# Nanobody mutations against Leeia acyl carrier protein

Target, the acyl carrier protein from Leeia: MTDQTILDHIKQILSENFEIEPERVHAGANLFTEFDLDSIDAVELAIGLQKLTGRRIQPQDFKEVRTVGDVIAAVQQLLAA

Starting nanobody, numbered sequentially along the chain: QVQLQESGGGLVQPGGSLRLSCAASGFTFSDYYMRWYRQAPGEEREFVAFISKRRRYTNYADSVKGRFTISRDNGKNTLYLQMNSLKPEDTAVYFCVAKGPGMPYSWGQGTQVTVSS

Folding the sequences together gives this model.
């Protein structure tokens, strides 16, 4: 699965759940400082990605996530396992 | 249970201002993302404004940017919408909307805003 496909899904979830404009969503965007999310919100983003990965996502899989790029990398790691 | 009660609607001339309030109870207000929606007669409900839990992120529909300001007071469990430079097309019922983690959207009953010359 490509990083762009994962990014498109992240854009959809952030728009639907947090009203974040898709054009503001890029790999370098920090979820906490730019979008005012917290760790619970990051878990909600991860839950929205379960459909994409076909895998149950655990909170610890996203423990170190800070940017959109970090989310993409975490999803790719789950897909490779 | 989530309870939301809007107030502050009314009749106003074009170019005028109104401030809407939404009193919230039955939940931890500071844990919820808050929105305003509106619905004109015969139309679908339309997004107006969004504010994050800690107020640092807001977003607006293009049609209201620069004229409307969403705010919240977590100490008073109250959401606000300051509406300036009102136009006839802003005429609608305005709804307070709350969304918490893992919870469905909760809607207030609405308050009528009428902008008429």
């Amino acid at each position: 699965m490509t990083d762009q496909t994962i990014l498109d899904h992240i854009k959809q979830i952030l728009s639907e759940n947090f009203e974040i404009e898709p054009e503001r969503v890029h790999a370098g965007a920090n979820l906490f400082t730019e979008f005012d999310l917290d760790s619970i919100d990051a878990v909600e983003l991860a839950i929205g990605l379960q459909k994409l990965t076909g895998r149950r996502i655990q909170p610890q899989d996203f423990k170190e996530v800070r940017t959109v790029g970090d989310v993409i990398a975490a999803v790719q790691q789950l897909l490779a396992a | 249970q989530v309870q939301l009660q809007e107030s502050g609607g009314g009749l106003v001339q074009p170019g005028g201002s109104l401030r809407l309030s939404c009193a919230a109870s039955g939940f931890t207000f500071s844990d919820y993302y808050m929105r305003w929606y509106r619905q004109a007669p015969g139309e679908e409900r339309e997004f107006v404004a969004f504010i994050s839990k800690r107020r640092r992120y807001t977003n607006y529909a293009d049609s209201v940017k620069g004229r409307f300001t969403i705010s919240r007071d977590n100490g008073k469990n109250t959401l606000y919408l300051q509406m300036n430079s009102l136009k006839p097309e802003d005429t609608a019922v305005y709804f307070c909307v709350a969304k918490g983690p893992g919870m469905p959207y909760s809607w207030g009953q609405g308050t009528q805003v009428t902008v008429s010359s």

All structures and effects on binding here are a model's plausible estimates, and none was measured.

## Round 1: S52N/Y57R/G102L

The mutations replaced S52 and Y57 in CDR2 and G102 in CDR3 of the starting nanobody, which the model could not place reliably on the target. The variant was a better predicted binder and became the incumbent.

N52 hydrogen-bonded to target D36, and L102 lay against target E44 and I47. R57 hydrogen-bonded to the backbone of target F18, E19 and F35 and touched I20, despite the like charge of target R24 nearby. New polar anchors and a hydrophobic contact probably settled the pose together.

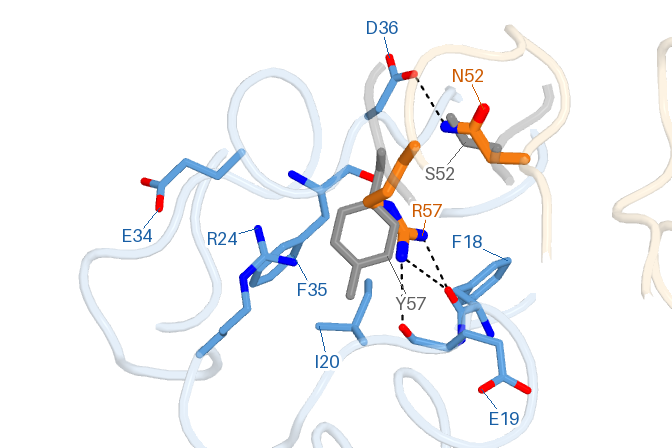
Y57R and S52N near target F18, E19, F35 and D36, with old side chains gray, new ones orange and target residues blue. The close-ups each come from a single predicted structure, whose polar contacts are dashed; the description keeps to bonds found in a majority of the models.

## Round 2: D31N/N52S/R57T

D31 in CDR1 had no stable contact, while N52 bonded to target D36 and R57 to the target backbone. The set was computed to be unfavorable. The pose became uncertain, plausibly because serine and threonine were too short to keep those bonds.

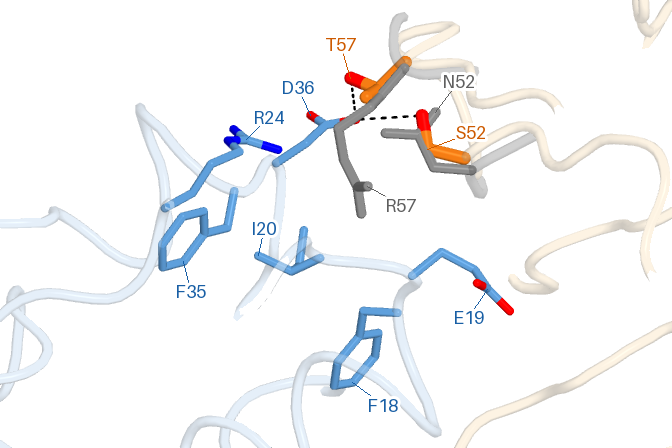
R57T and N52S beside target F18, E19, F35 and D36.

## Round 3: R57Y/K99S/L102G

Here R57, the backbone contact, and L102, the neighbor of target E44 and I47, reverted, while CDR3's K99, salt-bridged to target E44, became serine. This was predicted to weaken binding. No dependable pose remained, perhaps because both loops lost contacts at once.

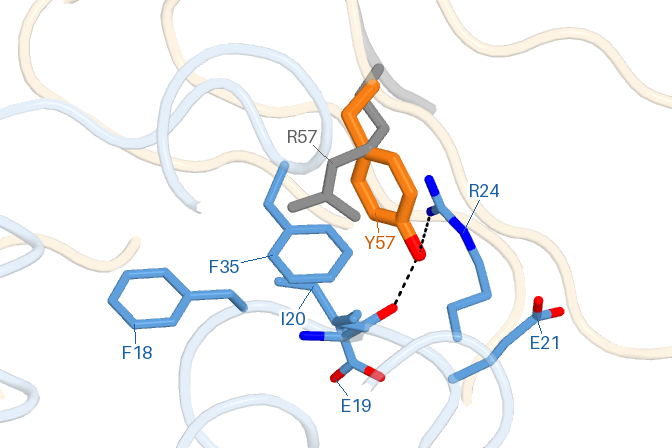
R57Y near target F18, E19, I20 and F35.

## Round 4: Y33F/K53P/P101M

Y33 in CDR1 touched target F18 and hydrogen-bonded to D41. K53 in CDR2 formed salt bridges with target D38 and D41, and P101 in CDR3 rested on target I40. The variant was far inferior by the score, and its placement was unreliable. Removing both the hydroxyl and the lysine charge probably left target D41 without partners, and proline may have distorted CDR2.

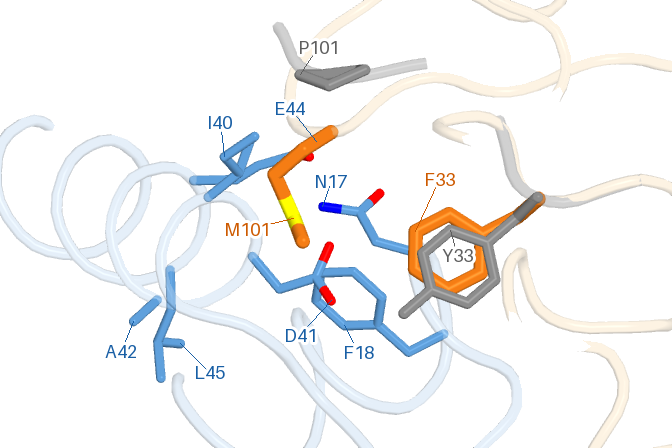
P101M and Y33F laid onto the incumbent's pose, near target F18, I40 and D41.

## Round 5: Y33W/R56K/L102V

Y33 met target F18 and D41, R56 in CDR2 paired with target D36, and L102 reached target E44 and I47. Replacing them was expected to hurt greatly. Although each mutation stayed within its chemical class, the model found no convincing complex, suggesting that shape and reach mattered too.

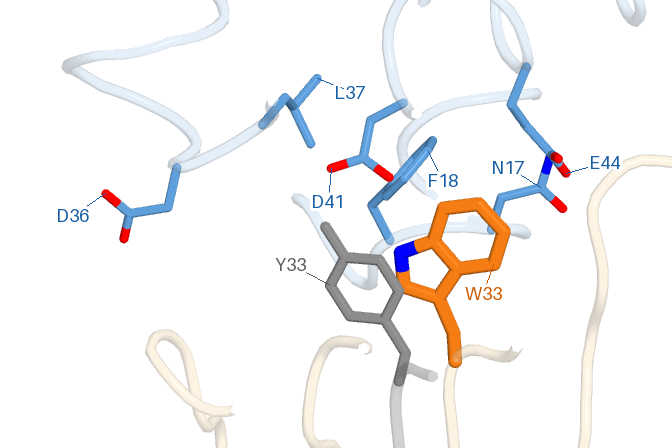
Y33W near target N17, F18 and D41.

## Round 6: N52Y/L102I/Y105G

N52 bonded to target D36, L102 leaned on target E44 and I47, and Y105 in CDR3 bonded to the backbone of target E16. The result was a much poorer predicted binder, with no settled pose. Glycine could not replace Y105's side-chain contact, and a ring may have crowded position 52.

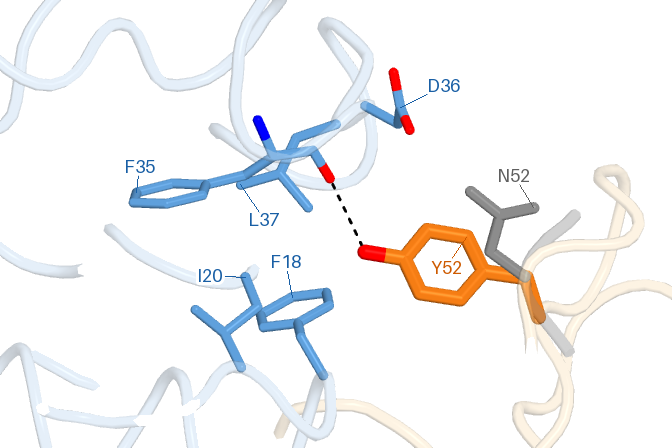
N52Y beside target F35, D36 and L37.

## Round 7: F50S/L102K/Y105R

F50 in CDR2 covered target F18 and E19, L102 adjoined target E44 and I47, and Y105 held the backbone of target E16. The combination was computed to be highly unfavorable, and the docking became doubtful. Extra positive charge apparently could not compensate for lost aromatic and aliphatic surface, even on an acidic target.

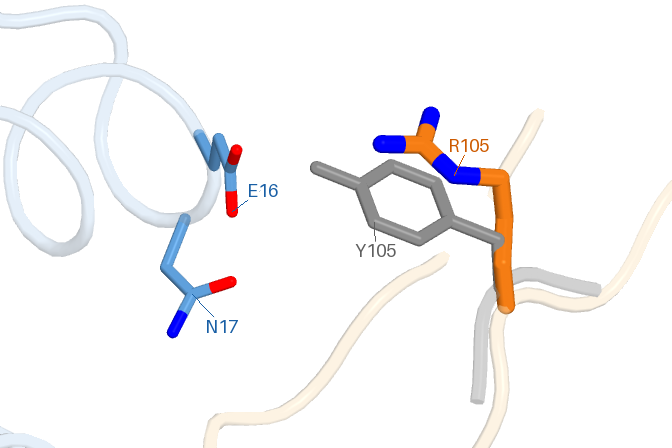
Y105R laid onto the incumbent's pose, by target E16 and N17.

## Round 8: R54S/R57K/N59H

Within CDR2, R54 lay against target D36 and formed a salt bridge with it, R57 bonded to the target backbone, and N59 only grazed target E19 and E21. These mutations were predicted to weaken binding sharply. The model could not place the variant with confidence. One possible cause was that lysine kept the charge at 57 but lacked arginine's broad array of hydrogen-bond donors.

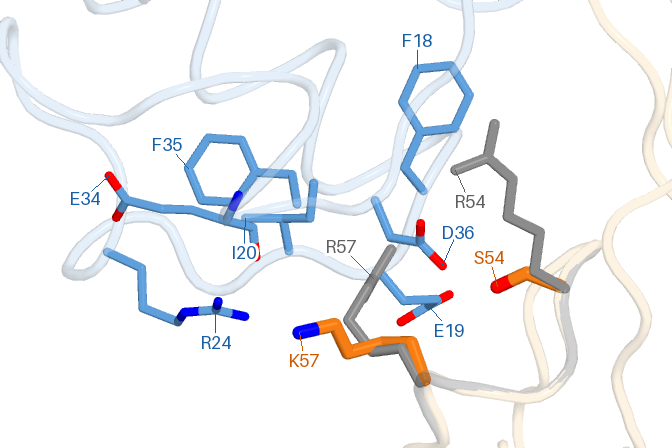
R57K and R54S laid onto the incumbent's pose, near target F18, E19, F35 and D36.

## Round 9: K53H/R56V/G100N

K53 paired with target D38 and D41, R56 paired with target D36, and G100 in CDR3 skimmed target E44. By the score, the variant was greatly inferior. It lacked a reliable pose, likely because valine and a mostly neutral histidine could not balance the aspartate cluster.

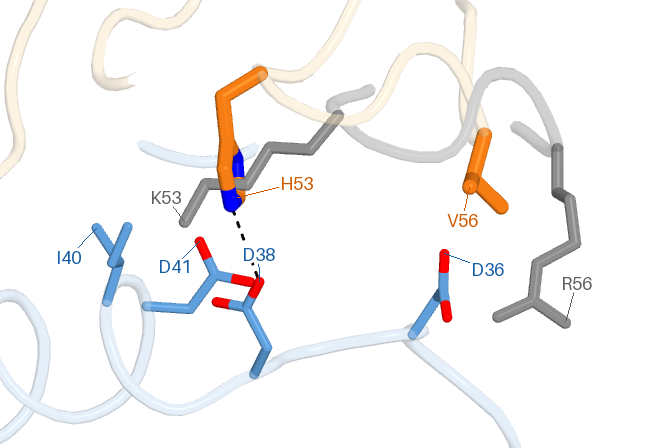
K53H and R56V facing target D36, D38 and D41.

## Round 10: Y33I/K53Y/R57Y

Y33 and K53 shared target D41 as a partner, and R57 bonded to the backbone of target F18, E19 and F35. Changing all three was expected to hurt badly. The arrangement on the target became unclear, consistent with losing polar anchors in both CDR1 and CDR2.

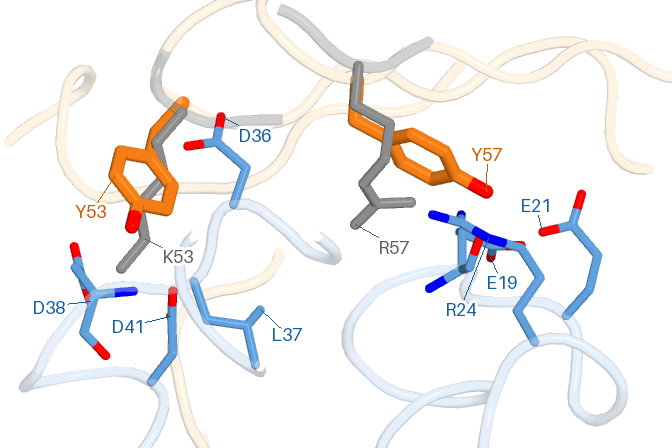
R57Y and K53Y laid onto the incumbent's pose, near target E19, R24, D38 and D41.

## Round 11: N52S/K99Y/M103L

N52 engaged target D36 and K99 engaged target E44, whereas M103 in CDR3 had no lasting contact. The variant was a poorer predicted binder and could not be docked convincingly. The changes at 52 and 99 seemed likelier causes than the one at 103, though none was tested alone.

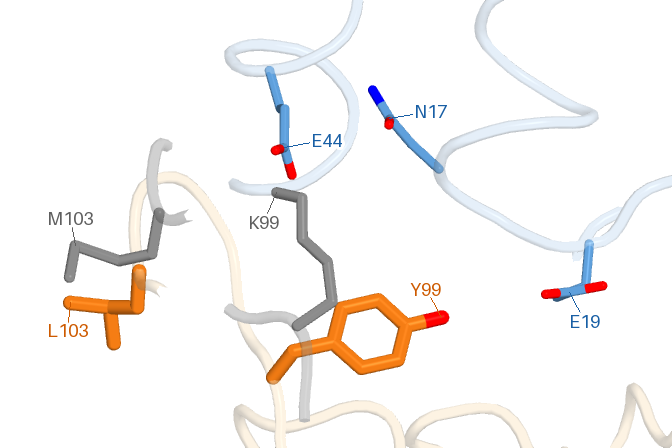
K99Y and M103L near target N17, E19 and E44.

## Round 12: R35E/N52S/L102I

Binder R35, assigned to CDR1, bonded to the backbone of target E16 and N17 and lay along E19 in a salt bridge. N52 contacted target D36, and L102 target E44 and I47. The trio was computed to be strongly unfavorable, leaving no trustworthy pose. Glutamate at 35 would probably repel target E19 and could not donate hydrogen bonds to the backbone.

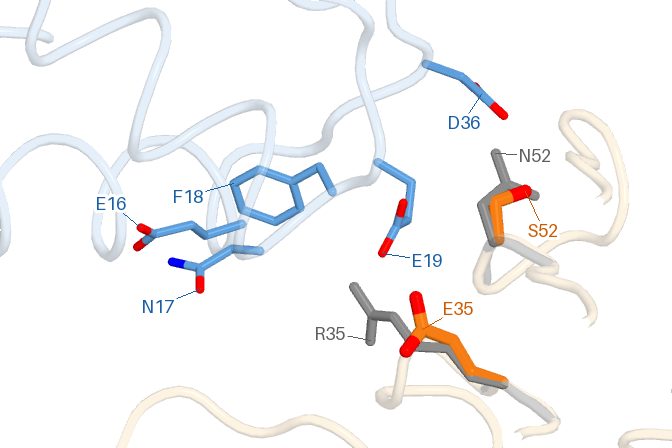
R35E and N52S laid onto the incumbent's pose, near target E16, N17, E19 and D36.

## Round 13: R54Q/N59R

R54 was salt-bridged to target D36, while N59 made only glancing contact with target E19 and E21. The pair was predicted to strengthen binding and was carried into the new incumbent.

Q54 still touched target D36 and now bonded to its backbone. R59 formed a salt bridge with target E19, though R57 lost contact with target I20. Since R56 also paired with target D36, the positive charge may have been more useful at 59 than at 54.

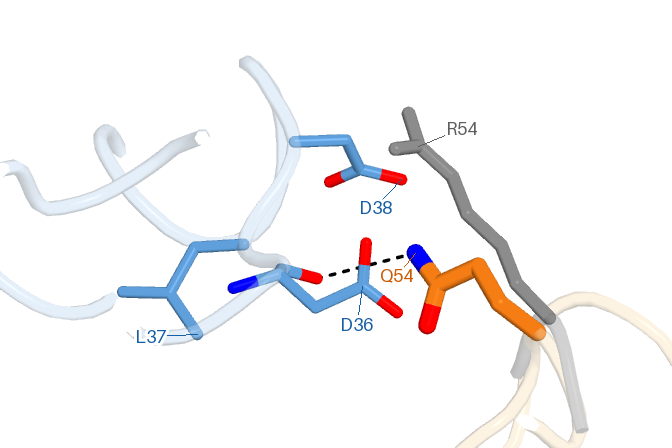
R54Q beside target D36, L37 and D38.

## Round 14: K99I/G100R

K99 formed a salt bridge with target E44, which G100 merely brushed. Shifting the charge along by one residue gave a far poorer predicted binder, with an unresolved pose. Isoleucine may have lacked a polar group needed at 99, but the contacts could not separate the two mutations.

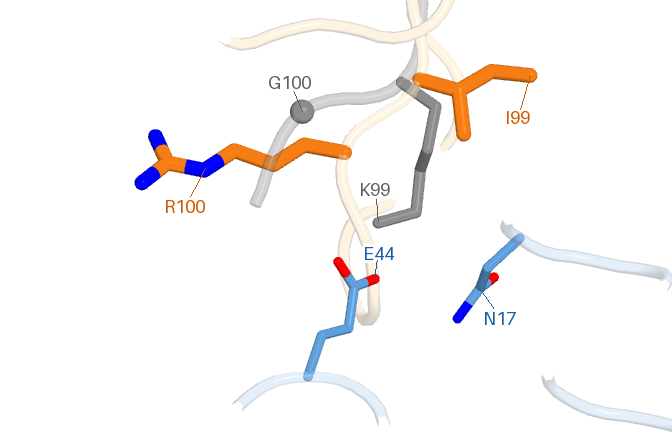
K99I and G100R laid onto the incumbent's pose, near target N17 and E44.

## Round 15: R57V/R59S/L102I

R57 bonded to the backbone of target F18 and E19, R59 paired with target E19, and L102 sat against target E44 and I47. The variant proved markedly inferior by the score. Its placement was uncertain, probably because both arginines serving this acidic target loop were gone.

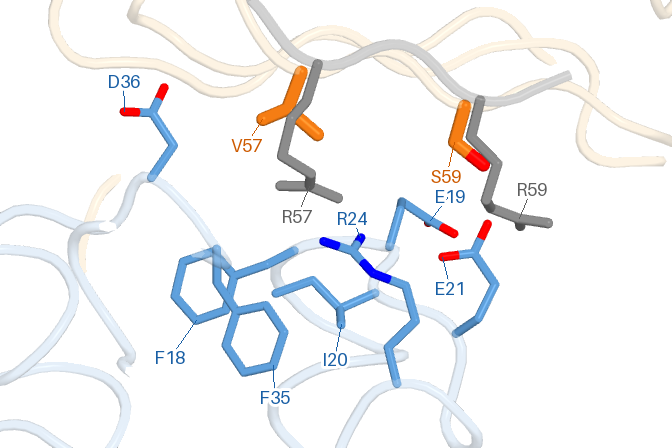
R57V and R59S near target F18, E19 and E21.

## Round 16: Y33N/G100R/P101I

Y33 contacted target F18 and D41, G100 was scarcely in reach of target E44, and P101 rested on target I40. These mutations were expected to help greatly, and the variant became the incumbent.

I101 nestled among target I13, N17, F18, D41, E44 and L45, and its backbone bonded to N17. N33 touched target F18 and bonded to the N17 backbone. R100 took over the salt bridge to target E44 from K99, which now contacted target N17. Binder R35 gained a bond to the backbone of target S15, and R56 and R57 settled against target D36 as Q54 eased off it.

Burying isoleucine between the target's helices probably mattered, with the smaller N33 perhaps making room. Proline also lacks the backbone NH that isoleucine offers. G100R had appeared in round 14 as well, so its value seemed to depend on its neighbors.

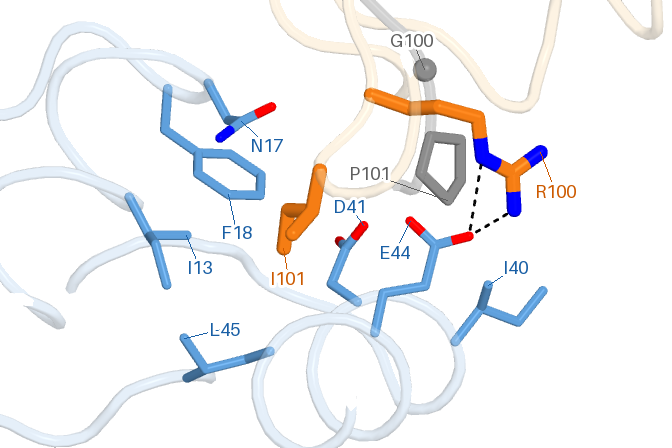
P101I and G100R with the old binder laid onto the new pose, among target I13, N17, F18, E44 and L45.

## Round 17: R59H/I101L/L102S

R59 now paired with target E21, I101 filled the site around target F18, and L102 flanked it at target E44 and I47. The changes were predicted to weaken binding substantially.

H59 touched target E19 without a salt bridge. L101 kept target I13, N17, F18 and E44 but lost D41, L45 and the backbone bond, and S102 hardly reached target E44. Binder R35, R57 and K99 also shed contacts. Leucine's different branching may have fitted less well, although the other mutations removed interactions too.

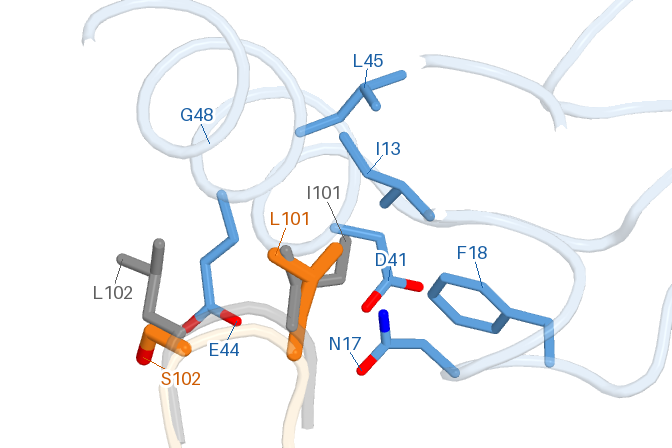
I101L and L102S near target I13, F18, E44 and L45.

## Round 18: R35Q/R100Y/Y105K

Binder R35 held target E19 and the S15 and E16 backbone, R100 paired with target E44, and Y105 bonded to the target E16 backbone. Their replacement was computed to be very unfavorable.

Only faint contacts remained: Q35 with target E19, Y100 with target N17 and E44, and K105 with target E16. N33 lost target F18, and I101 lost target I13 and its bond to N17. The surrounding polar contacts had apparently helped keep I101 seated.

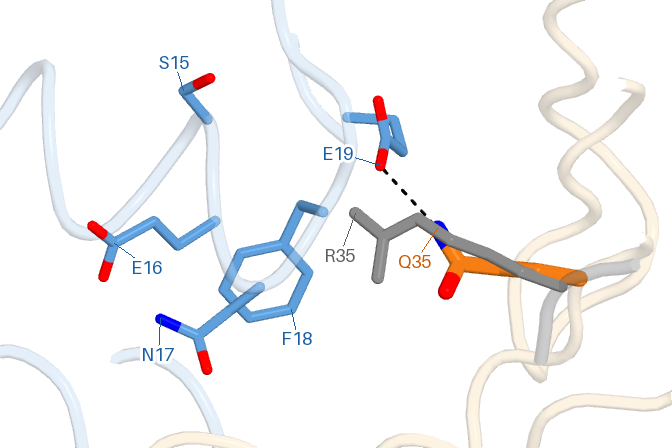
R35Q beside target S15, E16 and E19.

## Round 19: N33D/K53Y/R59Y

N33 contacted target N17 and F18, K53 paired with target D38 and D41, and R59 paired with target E21. This variant was a much poorer predicted binder, and no credible pose emerged. Removing two positive charges and adding a negative one likely suited the acidic surface badly.

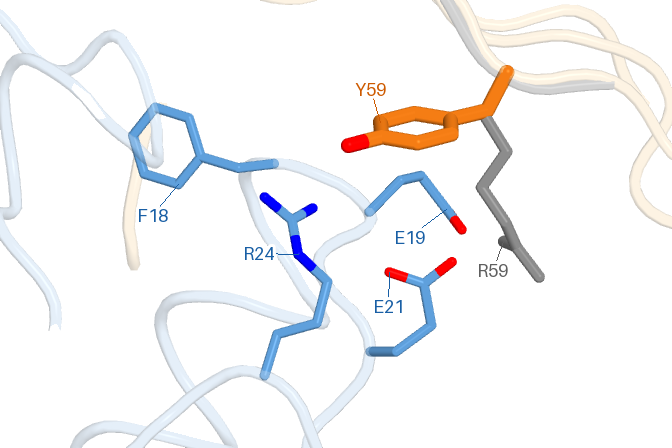
R59Y laid onto the incumbent's pose, near target E19, E21 and R24.

## The final design and what the predictions favor

The best design came from round 16 and carried Y33N/S52N/R54Q/Y57R/N59R/G100R/P101I/G102L. It was a far better predicted binder than the start, with a confidently modelled interface.

Final sequence: QVQLQESGGGLVQPGGSLRLSCAASGFTFSDYNMRWYRQAPGEEREFVAFINKQRRRTRYADSVKGRFTISRDNGKNTLYLQMNSLKPEDTAVYFCVAKRILMPYSWGQGTQVTVSS

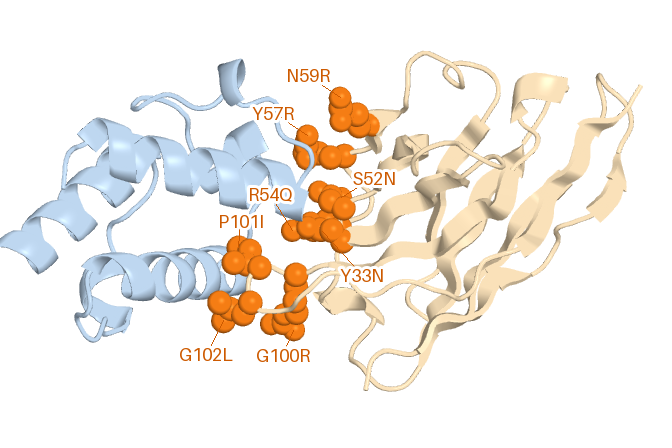
The whole final complex, with the target pale blue, the binder pale orange and side chains that differ from the start as orange spheres.

The predictions favored a hydrophobic center: isoleucine at binder 101 among target I13, F18 and L45, leucine at 102 against target I47, and phenylalanines at 47 and 50 over the target's F18–E19 stretch.

Around it they favored long, positive side chains facing particular acids: binder R35 for target E19, K53 for D38 and D41, R56 for D36, R59 for E21 and R100 for E44. Hydrogen bonds completed the interface, from binder N33 and K99 to target N17, N52 and Q54 to D36, R57 to the F18 backbone, and Y105 to the E16 backbone.

They disfavored acids at binder 33 or 35, removal of the charge at 53, shorter or aromatic replacements for R57, and loss of leucine at 102. Extra positive charge at the expense of packing fared poorly, as did several conservative swaps. Because every round combined mutations, these preferences remained inferences about individual positions.